Redesigning a minibinder against a Streptomyces SIS domain-containing protein

Target, possibly one domain of the protein: MKTVTDTAHCDDLMKALETFREQGSLIERWGAELARRLSAGGRLLVAGNGGSAAQAQHLTAELVGRYRDDRAPFSALALHADTSSTTAIANDYGVQEVFARQTAAHGRPGDVLMLLSTSGASANLLAAADRAHRLGMTVWALTGRAPNPLHLAADDSLCVDAPVAATVQELHLVAVHMLCESFDQAVASGEPAATARAADHPADARDDGRPATSHRGDGRPAPSHRGDGRPGANGRAGARTEGRVDGARPDGPGGPAARPAGLPVGPRTVGTRPRRAEGDA

Starting binder, 67 residues: GKRPMTEDDREDLQAFADGVDVLRRNGSLTEEKKREILEWLKRDLGDLSDDEDARRRVREFRDDIQS

Backbone model:
Amino acid sequence: MKTVTDTAHCDDLMKALETFREQGSLIERWGAELARRLSAGGRLLVAGNGGSAAQAQHLTAELVGRYRDDRAPFSALALHADTSSTTAIANDYGVQEVFARQTAAHGRPGDVLMLLSTSGASANLLAAADRAHRLGMTVWALTGRAPNPLHLAADDSLCVDAPVAATVQELHLVAVHMLCESFDQAVASGEPAATARAADHPADARDDGRPATSHRGDGRPAPSHRGDGRPGANGRAGARTEGRVDGARPDGPGGPAARPAGLPVGPRTVGTRPRRAEGDA
Amino acid sequence: GKRPMTEDDREDLQAFADGVDVLRRNGSLTEEKKREILEWLKRDLGDLSDDEDARRRVREFRDDIQS
Repeated sequence: MKTVTDTAHCDDLMKALETFREQGSLIERWGAELARRLSAGGRLLVAGNGGSAAQAQHLTAELVGRYRDDRAPFSALALHADTSSTTAIANDYGVQEVFARQTAAHGRPGDVLMLLSTSGASANLLAAADRAHRLGMTVWALTGRAPNPLHLAADDSLCVDAPVAATVQELHLVAVHMLCESFDQAVASGEPAATARAADHPADARDDGRPATSHRGDGRPAPSHRGDGRPGANGRAGARTEGRVDGARPDGPGGPAARPAGLPVGPRTVGTRPRRAEGDA
Repeated sequence: GKRPMTEDDREDLQAFADGVDVLRRNGSLTEEKKREILEWLKRDLGDLSDDEDARRRVREFRDDIQS
């Protein structure tokens, strides 16, 4: 009898779901808290690598668009989805900065940064967490098995206890949908204005066409433009604050190390099989 | 007996050190988080062999967490 490969994958997912169900109260609390913050004008920034980037934009789409029932849009940004910023930052500042620099540009005190990582160890997500904290943001993480570095760096985390990264990532999507449900319920609970019985005695309550002091719906920014092409500073205005240097070589004059740290290359090789002997050299 | 430290163990130790640096810089390295890290060290790296360099690295990290 032949077993289909997809059956084993489904079995792994079913097994992981048994313990994952215990995370429901955390997800419910996150949904309610996010609803409170975003209704007050806050933002959600979301980041992840690879398949977790897809999950990040899935979450933001459910908030800017909708999950099920119609409701107002809320501010949520998936940092990987600005592809021009991502590639420019990787080229000019390094891959470790691709989310941290965008967090610095978009994040404000009280906003939430949500990070998705099956390993919980991605350097660019750790850098984003640090930057978010320096900005007064709250950091939540969806990870794999605890403990992991991102779980420890975040203010709160949901750690999926599953041995295979694909299963972890699938449970992250389950968490995203559960979060959206909790978020929508919390938003709906904050909506019921005091309208019950509003027209109880008199047939017509008071008039209601009154616009408040008109909203400013169109603040005009005052963009500054130009001007002035002064060729000024050619120098280095360095931030002369000599911080410490990780891995500094106390003695080398910034010498040309053996080889420059390049950008990451392709998928890493995970404990693979032995190769057949190649020619010896 | 004990086992040698693997390359995965070294990477994990470094990733935890990086995470501790983040927590320390933002003031959120709580006693609970320290306890989780120390429990991980005992569970996963507490039975290393007589490789003194590996044990020193673990000890140095543990001492750093407790300071």

The site combined helical target residues, including Asp130, His133, His151 and Leu152, with loop residues such as Ala121 and Pro147. The binder's first helix lay across it, while binder Lys33, Glu36 and Ile37 gathered around target Leu152, and binder Trp40 rested on target Pro147. Below, residues numbered above 100 always belong to the target, and the rest to the binder. All structures and binding effects came from computer prediction, not from laboratory experiments.

Step 1. The Phe16Met/Val22Ile mutant was predicted to bind more avidly than the starting design. Both changes lay in the first helix. Met16 covered the same target residues as the phenylalanine had (Pro147, Asn148 and Leu152), while position 22 traded contact with Asp130 for Leu126. The binder shifted, bringing Glu36 onto Pro147. Flexible methionine and larger isoleucine may have fitted the nonpolar surface more closely, but neither could be credited alone. This became the current lead.

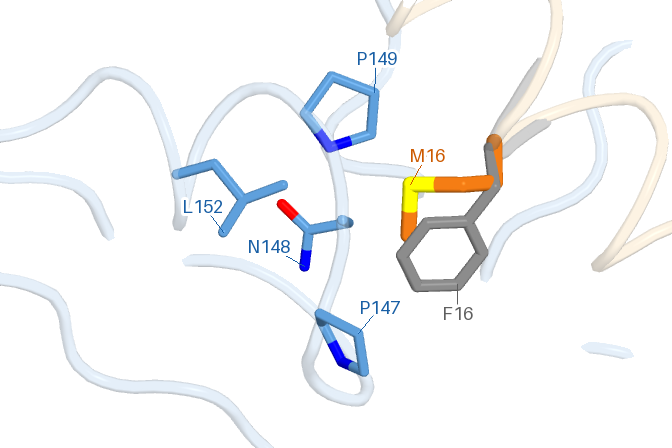
Phe16Met beside target Pro147, Asn148, Pro149 and Leu152, with the old side chain gray, the new one orange and target residues blue. In every panel, a dashed line is a polar contact in that particular model; the text counts only contacts that most of the models share.

Step 2. The predicted bottom line on Glu11His was essentially unaffected binding. The glutamate, in the first helix, had made no lasting contact, and the histidine only grazed target Ala121, probably too lightly to matter. The change was not kept.

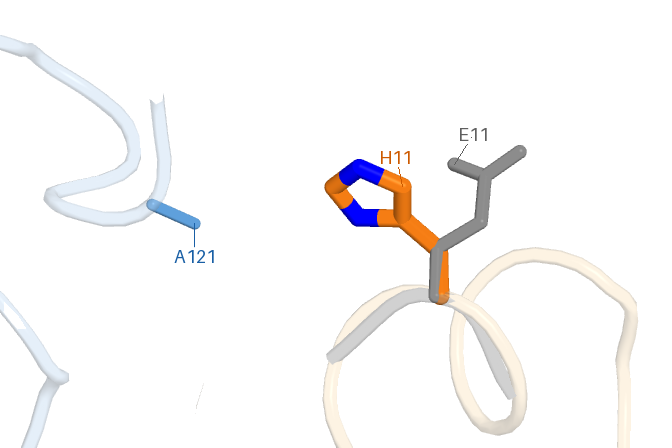
Glu11His near target Ala121.

Step 3. The sequence containing Leu23Asp/Glu36Ala was modelled as binding far more loosely than the current lead. Helical Leu23 had sat against target Leu152 and Ala153, while loop residue Glu36 had touched Pro147 and hydrogen-bonded to His151. The variant could not be placed reliably on the target. Burying a carboxylate against nonpolar groups is costly, so Asp23 was a plausible cause, although shortening Glu36 may also have hurt. Both changes were dropped.

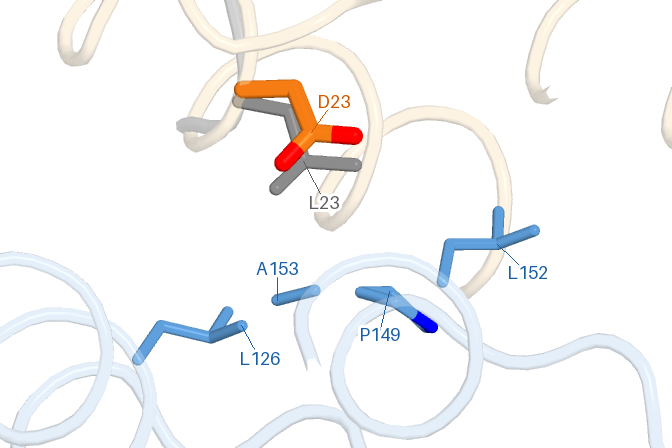
Leu23Asp overlaid on the earlier pose, near target Leu126, Pro149, Leu152 and Ala153.

Step 4. With Glu11Asp/Ala15Leu, the binder was expected to hold the target less firmly. Position 11 made no stable contact with either acid. One helical turn along, Ala15 had just brushed target Pro149, whereas leucine reached Ala121, Ala123 and Leu126. The binder moved, Glu36 left Pro147, and Arg43 approached the like-charged Arg145 while hydrogen-bonding to the Ala146 backbone. The bulkier leucine may have pushed the helix out of a better fit despite touching more residues. The current lead stayed.

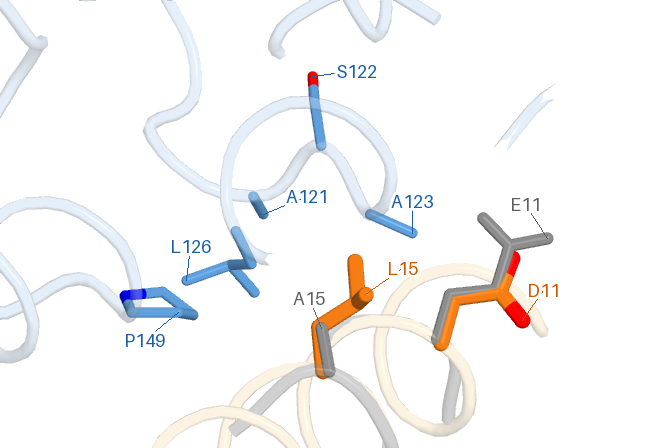
Ala15Leu and Glu11Asp, with target Ala121, Ser122, Ala123, Leu126 and Pro149.

Step 5. Next to the current lead, the Glu11His/Asn26Arg variant bound better in the prediction. Asn26, late in the first helix, had rested on target Asp130. The longer arginine lay against His133, hydrogen-bonded to it and formed a salt bridge with Asp155. His11 and Ala15 settled on Ala121, Arg43 met Arg145, and Glu36 lost Pro147. Since Glu11His alone had made little difference in step 2, the arginine was the likelier source of the gain. Both changes were carried forward.

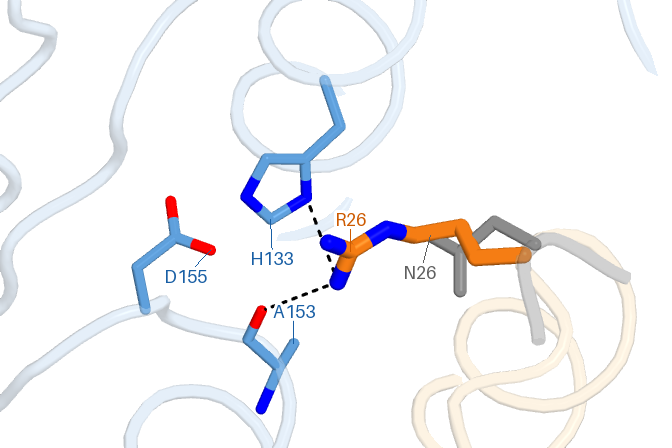
Asn26Arg with target His133, Ala153 and Asp155.

Step 6. Checked in silico, Ile37Leu looked like a downgrade in binding. Both isomers of this loop residue touched target Leu152. In the shifted pose, Glu36 regained Pro147 and Arg43 moved away from Arg145. These contacts did not clearly explain the loss, though isoleucine's branching near the backbone may have suited the local shape. Ile37 was retained.

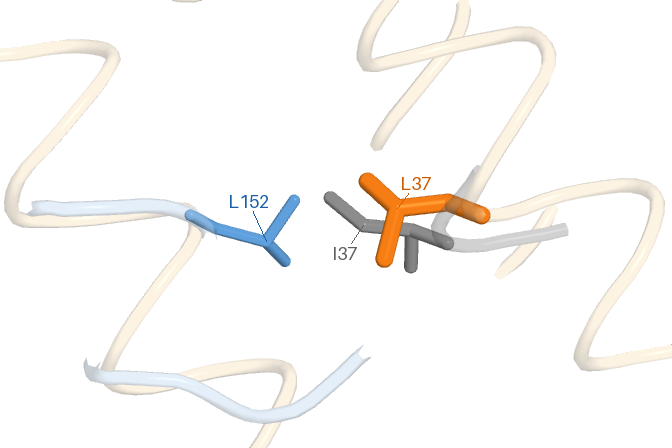
Ile37Leu beside target Leu152.

Step 7. The Ile22Asn mutant was predicted to bind less avidly than the current lead. Isoleucine had spanned target Leu126 and Asp130, but asparagine kept only Asp130, and Met16 lost Asn148 as the binder moved. A polar amide was probably a poor replacement for hydrocarbon beside a leucine. The change was discarded.

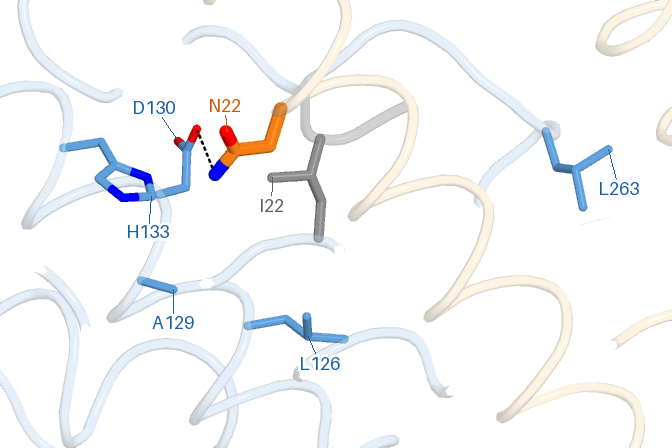
Ile22Asn near target Leu126, Ala129, Asp130 and His133.

Step 8. For Gly19Ala, the computed bottom line was greatly improved binding. Glycine, in the middle of the first helix, had made no consistent contact, whereas the new methyl group sat against target Pro149. The binder also resettled, with Glu36 touching Pro147 and Arg43 hydrogen-bonding to that proline's backbone. Alanine probably filled a small gap, and its greater preference for helices may have steadied the binding surface. This became the current lead.

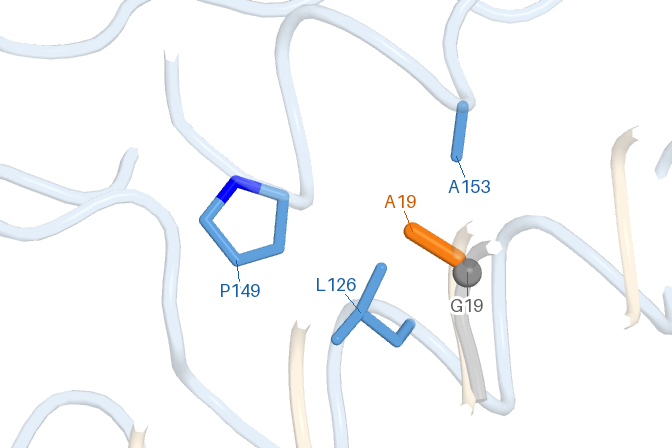
Gly19Ala with target Leu126, Pro149 and Ala153.

Step 9. The sequence containing Ala19Asp/Val58Ser bound much more loosely in the model. Ala19 had been against target Pro149, while Val58, in the third helix, had made no regular target contact. No convincing bound arrangement emerged. A charge in the nonpolar space at position 19 was the likely problem, although serine could also have weakened the binder's fold. Neither change was kept.

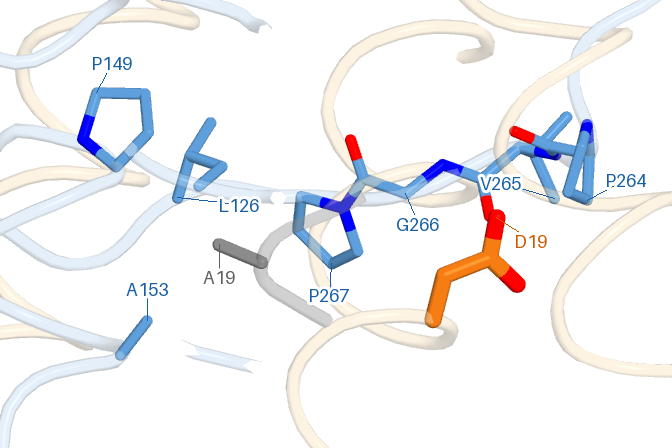
Ala19Asp overlaid on the earlier pose, near target Leu126, Pro149 and Ala153.

Step 10. With Met5Phe/Val20Thr, the binder was expected to hold the target about as firmly as before. Neither position 5, in the opening loop, nor position 20, in the first helix, engaged the target before or after, which probably explained the indifference. The current lead was unchanged.

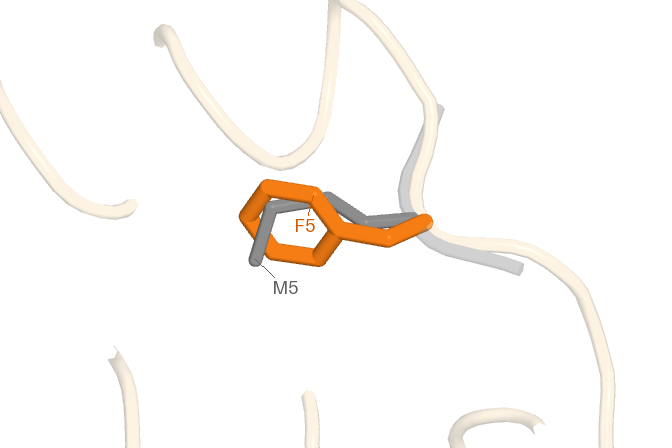
Met5Phe, with no target residue close enough to be drawn.

Step 11. Beside the current lead, the Ala17Lys/Gln66Arg variant was predicted to bind about equally well. These positions, in the first and third helices, had lacked steady target partners, and the added positive charges found none. Both changes were left behind.

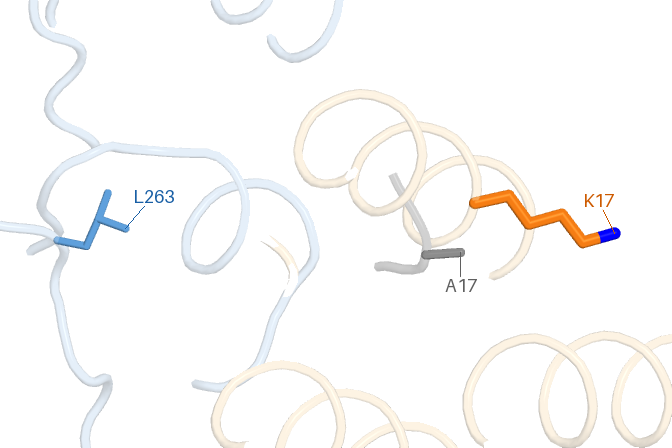
Ala17Lys near target Leu263.

Step 12. Tested computationally, Met5Phe/Gln66Arg looked like a wash. Each change had appeared before with another partner, and again neither the old nor the new side chains, near opposite ends of the chain, held on to the target. The pair was not adopted.

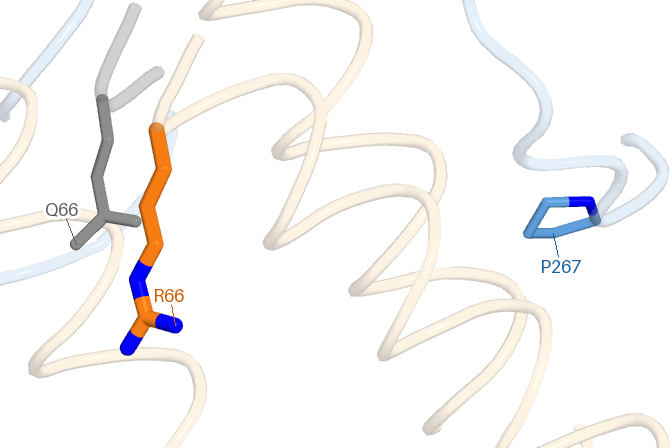
Gln66Arg near target Pro267.

Step 13. The Val20Thr/Gln66Arg mutant was expected to bind much as the current lead did. The binder took a different pose, yet both positions remained without lasting target contacts, so the contacts did not account for the move. The current lead stood.

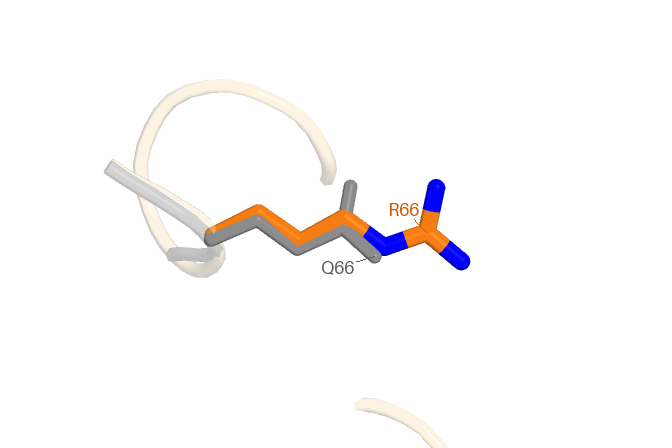
Val20Thr/Gln66Arg, shown at position 66, with no target residue close enough to be drawn.

Step 14. The modelled bottom line on Ile22Val/Glu31Lys was poorer binding. Ile22 had by now been lying against target Asp130 and Ala153, and valine, one carbon shorter, reached only Asp130. Loop position 31 made no stable contact with either charge. Together with steps 1 and 7, this suggested that isoleucine's nonpolar reach mattered, though an effect of the charge reversal could not be excluded. Both changes were dropped.

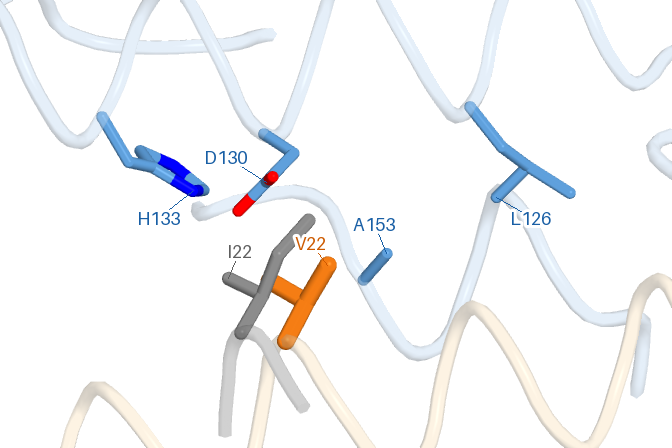
Ile22Val with target Leu126, Asp130, His133 and Ala153.

Step 15. The sequence containing Glu36Gln bound with roughly unchanged tightness in the prediction. Glutamine preserved the loop's contacts with target Pro147 and Leu152 but lost the hydrogen bond to His151. That bond and the negative charge therefore seemed dispensable, which pointed further toward Leu23Asp in step 3, although alanine at 36 was never tried alone. Glu36 stayed.

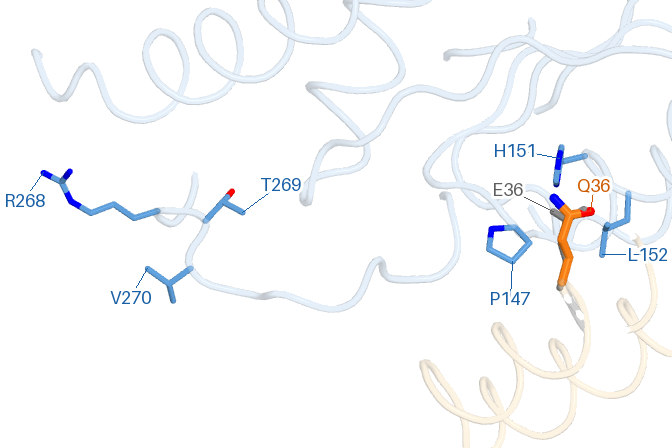
Glu36Gln near target Pro147, His151 and Leu152.

The best design overall came from step 8 and carried Glu11His/Phe16Met/Gly19Ala/Val22Ile/Asn26Arg. It was predicted to bind far better than the start, with a confidently modelled interface.

Final binder: GKRPMTEDDRHDLQAMADAVDILRRRGSLTEEKKREILEWLKRDLGDLSDDEDARRRVREFRDDIQS

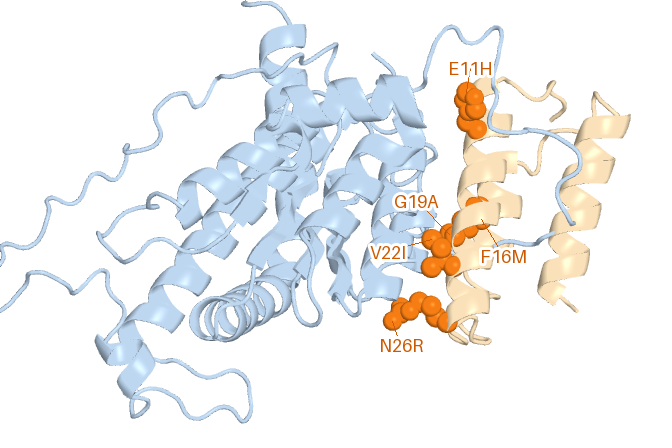
The final complex, with the target pale blue, the binder pale orange and side chains differing from the start as orange spheres.

For this target, the predictions favored a closely fitted nonpolar face on the binder's first helix: small alanines at 15 and 19 against target Pro149, Met16 and Leu23 on Leu152, and isoleucine at 22 reaching Ala153. At the edge, they favored a long, positive side chain at 26, able to reach His133 and Asp155. Ile37 was preferred to leucine, while position 36 accepted glutamate or glutamine. Binder Asp12 and Arg25 formed salt bridges with Arg275 and Asp130, and Lys33, Trp40 and Arg43 lined the stretch from Arg145 to Leu152, but none of these was varied. The predictions argued against acids at 19 or 23, bulk at 15 and shorter or polar residues at 22, though most of those warnings came from paired changes. The changes tried at 5, 17, 20 and 66 offered no clear gain.